# Side-chain substitutions in a minibinder against a Eubacteriales phage protein

A phenylalanine on a target helix, its aromatic ring set among aspartates and glutamates, is the most distinctive residue of the site examined here. The target is a phage protein from Eubacteriales, possibly a single domain of it, and the binder is a helical miniprotein of 92 residues.

Target sequence: MDKYDKELLKKIDSGEELTRSELCDIIFEFEIERKDGGNRRWSRSVTTISKIGDRYFSTTWEEGLTEYQENEYYYQPVEVEKKTYEKTITVNEWVPVNQESEDK

Starting binder sequence: SEENRRLLIRIIRLIIELLEIADNDSAIKYLKEKAKKYIRKGDINEQRVLRLVEQAIRRIRRGMAGDEEGEEIIRALEFLKRRVEEMIAEAQ

Modelled complex:
């Protein structure tokens, strides 16, 4: 882990707000996962999971969907940890009327 | 060394040119800005350039999967990656 990474973590730990450039670094350079929210007309909410050293951070940001809409970085990262759950889900689907669906 | 720094600057410029060809999503825009900033601030070393090229390859693979132009860009980036790896090996 280089000096910049350590300084970034120190800034987060102190509660000092990261600059736009530092937020972009966390979001894009250290990304390991991303989850897109629902699309709005001009933008979508994105949550990025970043790994810096052995620590993980979640940062929510707005991705512009058009040439005119810039990305916006309104939120600071929040330190997170991965929790694994097992769950059972029931799946239902609608199929065209010409398909056989039952008789069991 | 100063020769290595000049070579790294040339590699960064080539990375920028390749990223200009790629689809311009948010991650590609970020990498272009970061590469340009390395040149402007002179904050350049082999490890940073290696990471930059690796991220470029990863982003092109994700954004241009199955695209022949994307594969050509990746091949060029992989060549640049090997050159940086050679520079790191020589410094050790």
């Amino acid at each position: 882990m280089d000096k910049y990474d350590k300084e970034l973590l120190k800034k987060i730990d102190s509660g000092e707000e990261l600059t736009r450039s530092e937020l972009c670094d966390i979001i894009f350079e250290f990304e390991i996962e991303r989850k897109d929210g629902g699309n709005r007309r001009w933008s979508r909410s994105v949550t990025t999971i970043s790994k810096i050293g052995d620590r993980y951070f979640s940062t929510t940001w707005e991705e512009g969907l058009t040439e005119y809409q810039e990305n916006e970085y309104y939120y600071q990262p929040v330190e997170v940890e991965k929790k694994t759950y097992e769950k059972t889900i029931t799946v239902n689907e609608w199929v065209p009327v010409n398909q056989e669906s039952e008789d069991k | 060394s100063e020769e290595n720094r000049r070579l790294l600057i040339r590699i960064i410029r080539l990375i920028i040119e390749l990223l200009e060809i790629a689809d311009n999503d948010s991650a590609i825009k970020y990498l272009k800005e970061k590469a340009k900033k390395y040149i402007r601030k002179g904050d350049i070393n082999e490890q940073r350039v290696l990471r930059l090229v690796e991220q470029a390859i990863r982003r092109i693979r994700r954004g241009m999967a199955g695209d022949e132009e994307g594969e050509e860009i990746i091949r060029a980036l992989e060549f640049l990656k090997r050159r940086v790896e050679e520079m790191i090996a020589e410094a050790q």

All structures and effects on binding are computed, so they are presumably reasonable estimates, but none is a measurement. Each mutant carries substitutions in the binder and is compared with its parent, the best design so far, called the baseline.

## 1. Position 47

Under Q to N at position 47, the predicted affinity moves sharply upward. The starting design has no reliable placement on the target, whereas the mutant docks with N47, on helix 3, grazing target D2. So marginal a contact does not explain the gain. This mutant becomes the baseline.

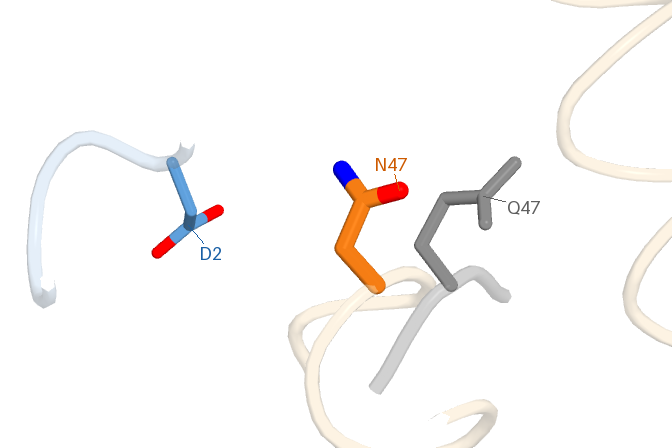
Q to N at position 47 near target D2, with the old side chain gray, the new one orange and the target blue. Only one of the repeated predictions is pictured each time, with dashes for its possible hydrogen bonds; a bond that most other predictions lack is treated as absent in the text.

## 2. Position 24

Relative to the baseline, N to Y at position 24 greatly weakens the modelled association. Neither side chain at this loop position keeps a contact with the target. Binder S26 newly rests against target E63, but the contacts leave the loss unexplained.

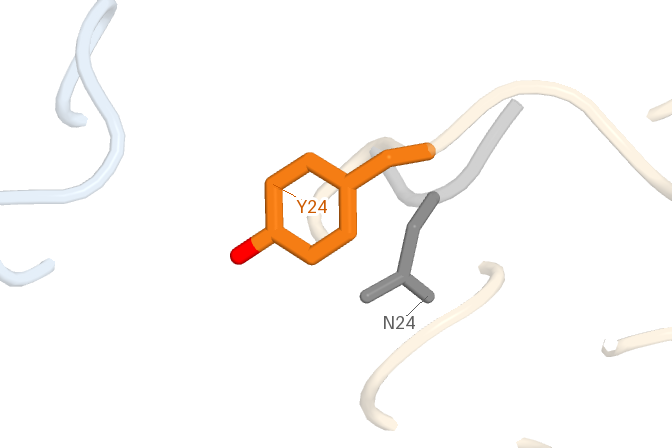
N to Y at position 24, with no target residue near enough to draw.

## 3. Positions 27 and 84

For A to K at position 27 with V to A at position 84, the direction of predicted binding is upward. On helix 2, K27 lies against target F28 as alanine did and adds a salt bridge to target E31, while binder R48 comes to rest on target E29. Position 84, on helix 4, has no stable target contact either way. Lysine's long stem and positive tip plausibly suit a ring beside a carboxylate, but neither substitution is tested alone. Both are carried forward.

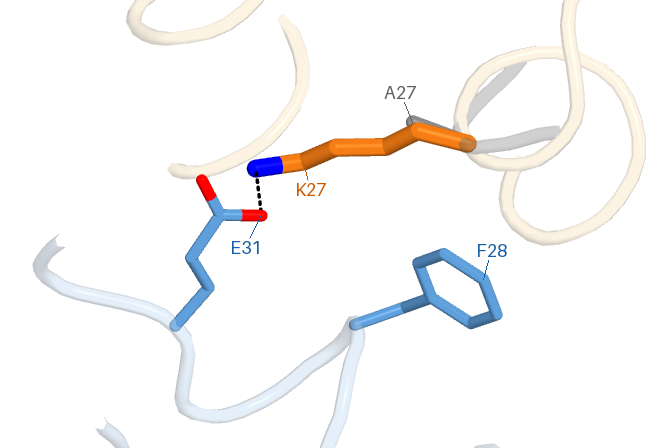
A to K at position 27, with target F28 and E31.

## 4. Position 34

In silico, K to Y at position 34 should lower affinity substantially. K34, on helix 2, forms a salt bridge with target D25. Tyrosine instead leans on target E29, and binder Y30 loses its hydrogen bond to that glutamate. The new packing appears to be a poor exchange for these polar interactions.

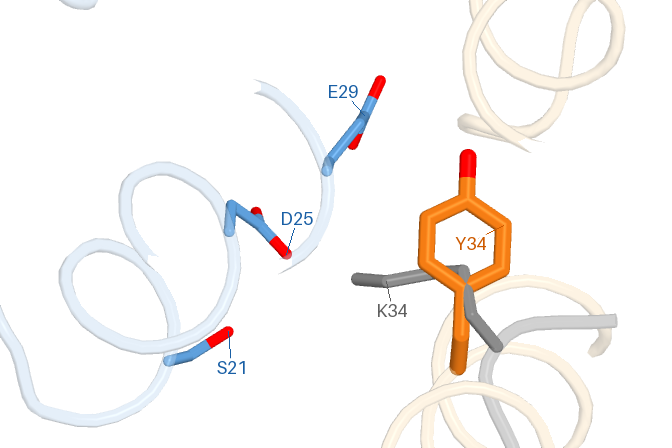
K to Y at position 34, with target S21, D25 and E29.

## 5. Position 57

The mutant with I to V at position 57 is predicted to bind far less strongly than the baseline. I57, on helix 3, has no lasting target contact, yet removing one methyl group leaves the docking uncertain. Isoleucine may support the binder's own packing, although the interface contacts cannot establish this.

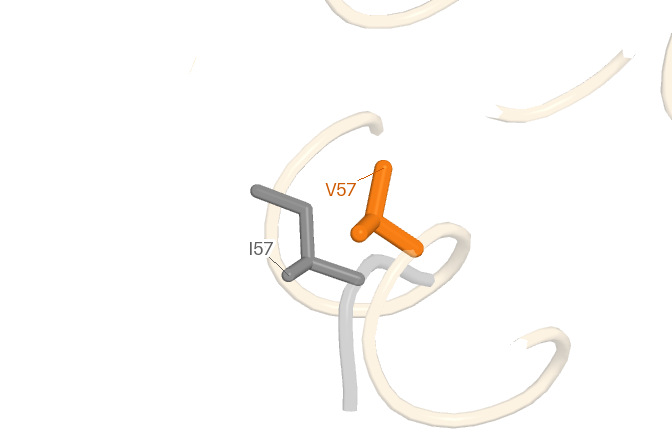
I to V at position 57, with no target residue near enough to draw.

## 6. Position 47

Under N to H at position 47, the computed affinity hardly moves. Histidine, like asparagine, only brushes target D2, consistent with neither forming an important bond there. The baseline keeps N47.

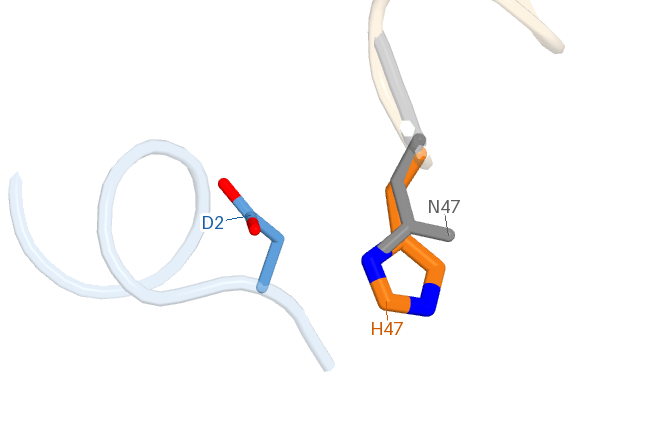
N to H at position 47, with target D2.

## 7. Position 14

Relative to the baseline, L to E at position 14 strengthens the predicted association. Neither residue at this helix 1 position steadily engages the target. Elsewhere, binder K27 gains a hydrogen bond to the backbone of target F28, and binder R58 settles against target E31. The benefit therefore seems indirect, perhaps a small adjustment in how the helices sit. E14 joins the baseline.

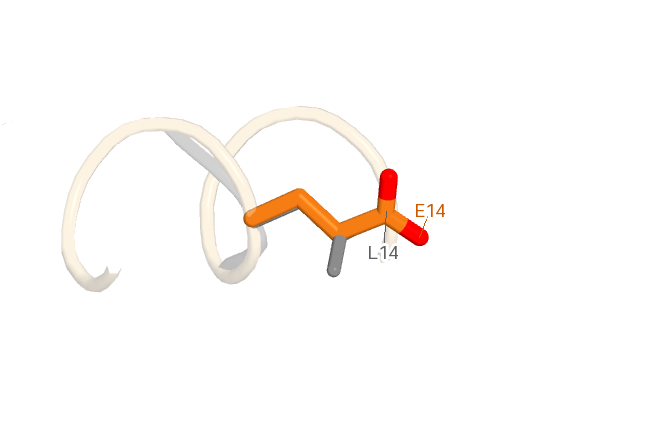
L to E at position 14, with no target residue near enough to draw.

## 8. Position 55

For Q to F at position 55, the direction of modelled binding is steeply downward. Q55, on helix 3, fits against target F28 and E29 and hydrogen-bonds to the target backbone at E29 and E31. The mutant has no dependable docking. A phenyl ring cannot replace the amide's hydrogen bonds, and its bulk may also obstruct the fit.

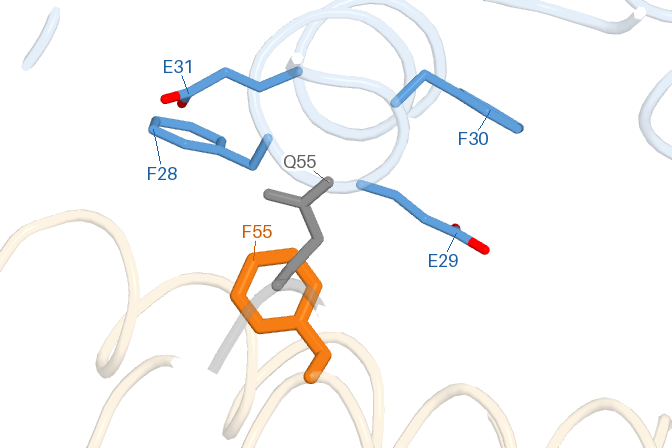
Q to F at position 55, with target F28, E29, F30 and E31.

## 9. Position 58

In silico, R to H at position 58 should lower affinity markedly. R58, on helix 3, lies along target E31 and I32 and hydrogen-bonds to their backbone. With histidine, the binder's placement becomes uncertain, possibly because the short, mostly neutral ring cannot reach these backbone groups.

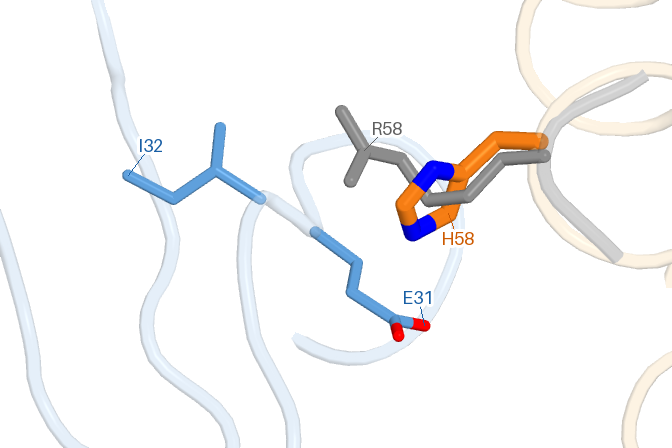
R to H at position 58, with the mutant overlaid on the earlier design's pose beside target E31 and I32.

## 10. Positions 51 and 58

The mutant combining R to F at position 51 with R to K at position 58 is expected to bind far less strongly than the baseline. R51, on helix 3, forms salt bridges with target D5 and E29 and rests against target E29 and F30, while R58 holds the target backbone. No convincing complex emerges for the mutant. Removing a positive charge between carboxylates is a plausible cause, although this mutant alone cannot separate the substitutions.

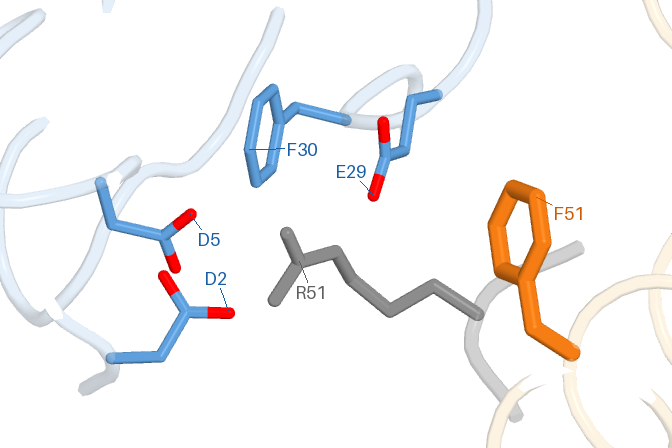
R to F at position 51, with target D2, D5, E29 and F30.

## 11. Positions 45 and 58

Under N to H at position 45 and R to H at position 58, the predicted affinity falls steeply. The hydrogen bond from binder loop residue N45 to target D2 disappears, as does the hold of R58 on target E31 and I32. Neither histidine finds a stable partner, and binder Q55 loses its packing against target F28. Since H58 alone already causes a large loss, the effect of H45 remains unknown.

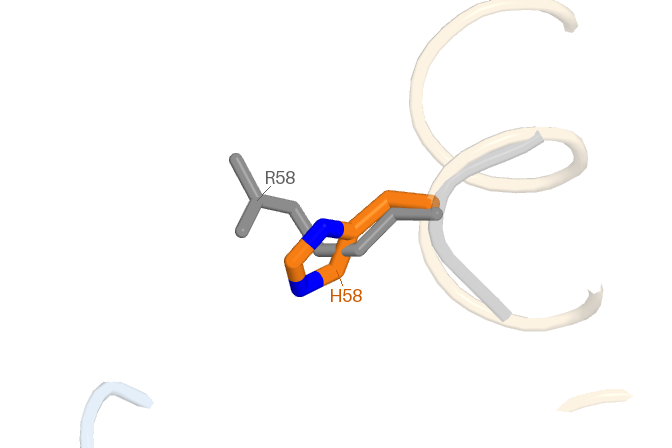
R to H at position 58, with the old binder overlaid on the new pose and no target residue near enough to draw.

## 12. Position 58

Relative to the baseline, R to K at position 58 leaves the modelled association essentially unchanged. Of arginine's contacts, lysine retains only the hydrogen bond to the backbone of target I32. A long, positive donor thus seems sufficient where histidine is not. This also points to F51 as the likely cause of the loss in mutant 10. The baseline retains R58.

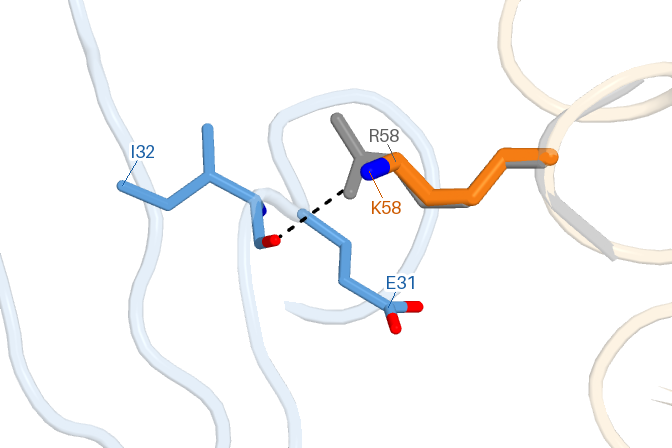
R to K at position 58, with target E31 and I32.

## 13. Position 62

For R to E at position 62, predicted binding shows no clear shift. R62, on helix 3, forms a salt bridge with target E31 but sits near the positive target R34, whereas glutamate sits near the negative E31. Each charge thus meets some repulsion, which may explain the similar outcome. Binder S26 also loses its packing on target E63, and binder K27 and R58 lose hydrogen bonds to the target backbone at F28 and E31, respectively, without evident net cost. R62 stays.

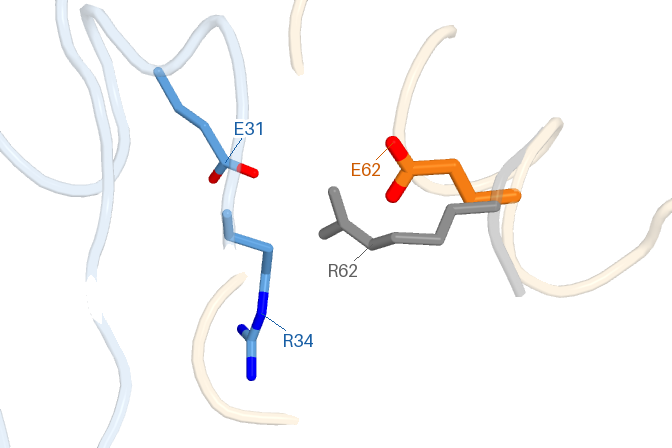
R to E at position 62, with target E31 and R34.

## 14. Positions 26 and 47

In silico, S to W at position 26 with N to D at position 47 should lower affinity greatly. S26, on helix 2, nestles against target F28, W61 and E63 and hydrogen-bonds to target E63 and N71, while N47 only skims target D2. The mutant cannot be placed reliably. Tryptophan may overfill the serine's niche and aspartate may repel D2, but their contributions are not separated.

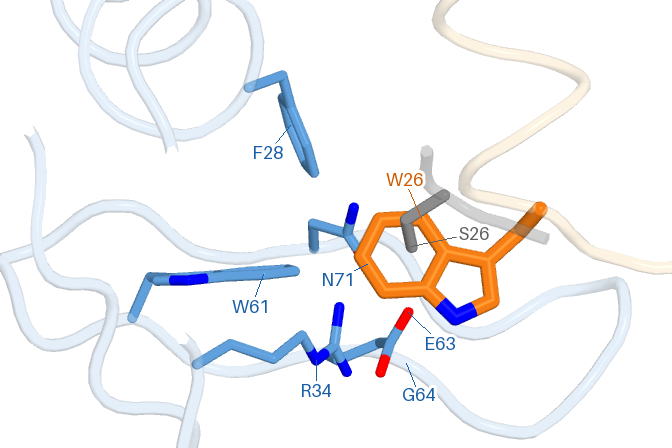
S to W at position 26, with the mutant overlaid on the earlier design's pose near target F28, R34, W61, E63 and N71.

## 15. Position 30

The mutant with Y to W at position 30 is predicted to bind much less strongly than the baseline. Y30, on helix 2, lies across target C24, D25, F28 and E29 and hydrogen-bonds to D25 and E29. With tryptophan, no well-defined complex is found. The larger ring lacks a hydroxyl and probably cannot reproduce this combination of shape and polarity.

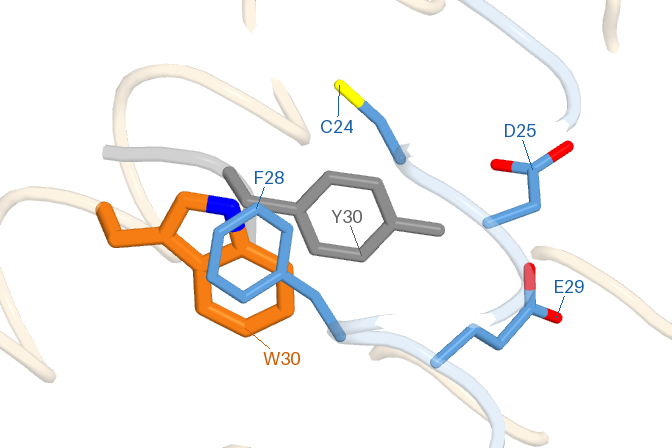
Y to W at position 30, with target C24, D25, F28 and E29.

## 16. Position 26

Under S to R at position 26, the computed affinity drops sharply. Serine's close fit against target F28, W61 and E63, with hydrogen bonds to E63 and N71, gives way to uncertain docking. Although arginine could in principle pair with E63, size appears to matter more than charge here, consistent with mutant 14.

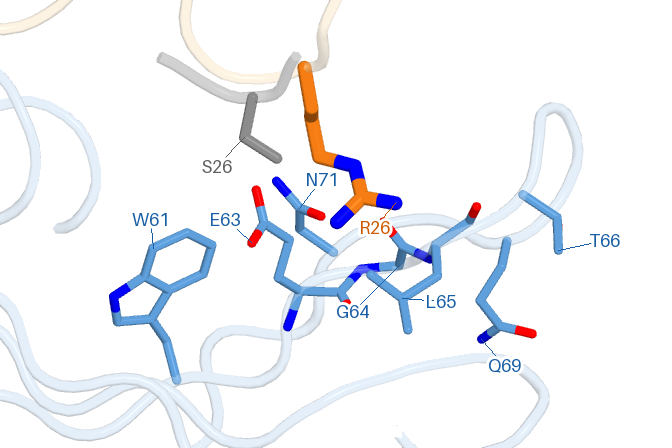
S to R at position 26, with the mutant overlaid on the earlier design's pose near target residues including W61, E63 and N71.

## What the target asks of a binder

The best design is mutant 7, predicted to bind far better than the start. It carries L to E at position 14, A to K at position 27, Q to N at position 47 and V to A at position 84.

Final binder sequence: SEENRRLLIRIIREIIELLEIADNDSKIKYLKEKAKKYIRKGDINENRVLRLVEQAIRRIRRGMAGDEEGEEIIRALEFLKRRAEEMIAEAQ

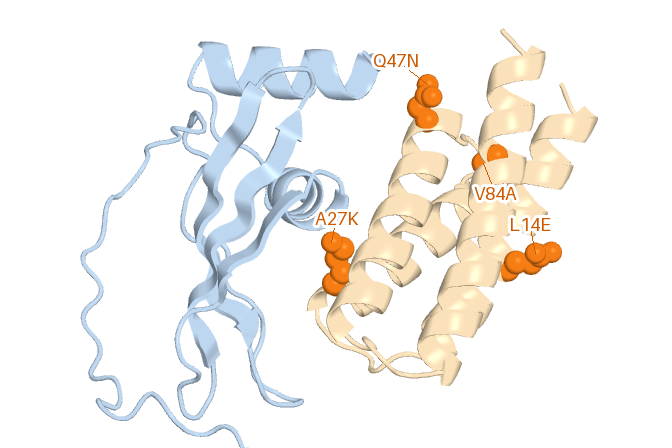
The final complex, with the target pale blue, the binder pale orange and side chains that differ from the start as orange spheres.

In this confidently modelled interface, binder helices 2 and 3 meet target F28 and its acidic surroundings. On helix 2, the predictions favor a small hydrogen-bonding residue at 26, tyrosine at 30 and lysine at 34 facing target D25. Lysine at 27 also fits, although its benefit is not isolated. On helix 3, they favor arginine at 51 between target D5 and E29, together with glutamine at 55 and arginine or lysine at 58, both bonding to the target backbone. Binder R48 adds salt bridges to target D25 and E29, and binder N45 bonds to target D2, but neither is tested alone. Position 62 tolerates charge reversal, and 47 accepts asparagine or histidine.

The predictions disfavor bulk at 26, tryptophan at 30, and aromatic rings in place of the polar side chains at 34, 55, 58 and probably 51. They also favor E14, N24 and I57 over the alternatives tried, so a position without a stable target contact should not be assumed free to change.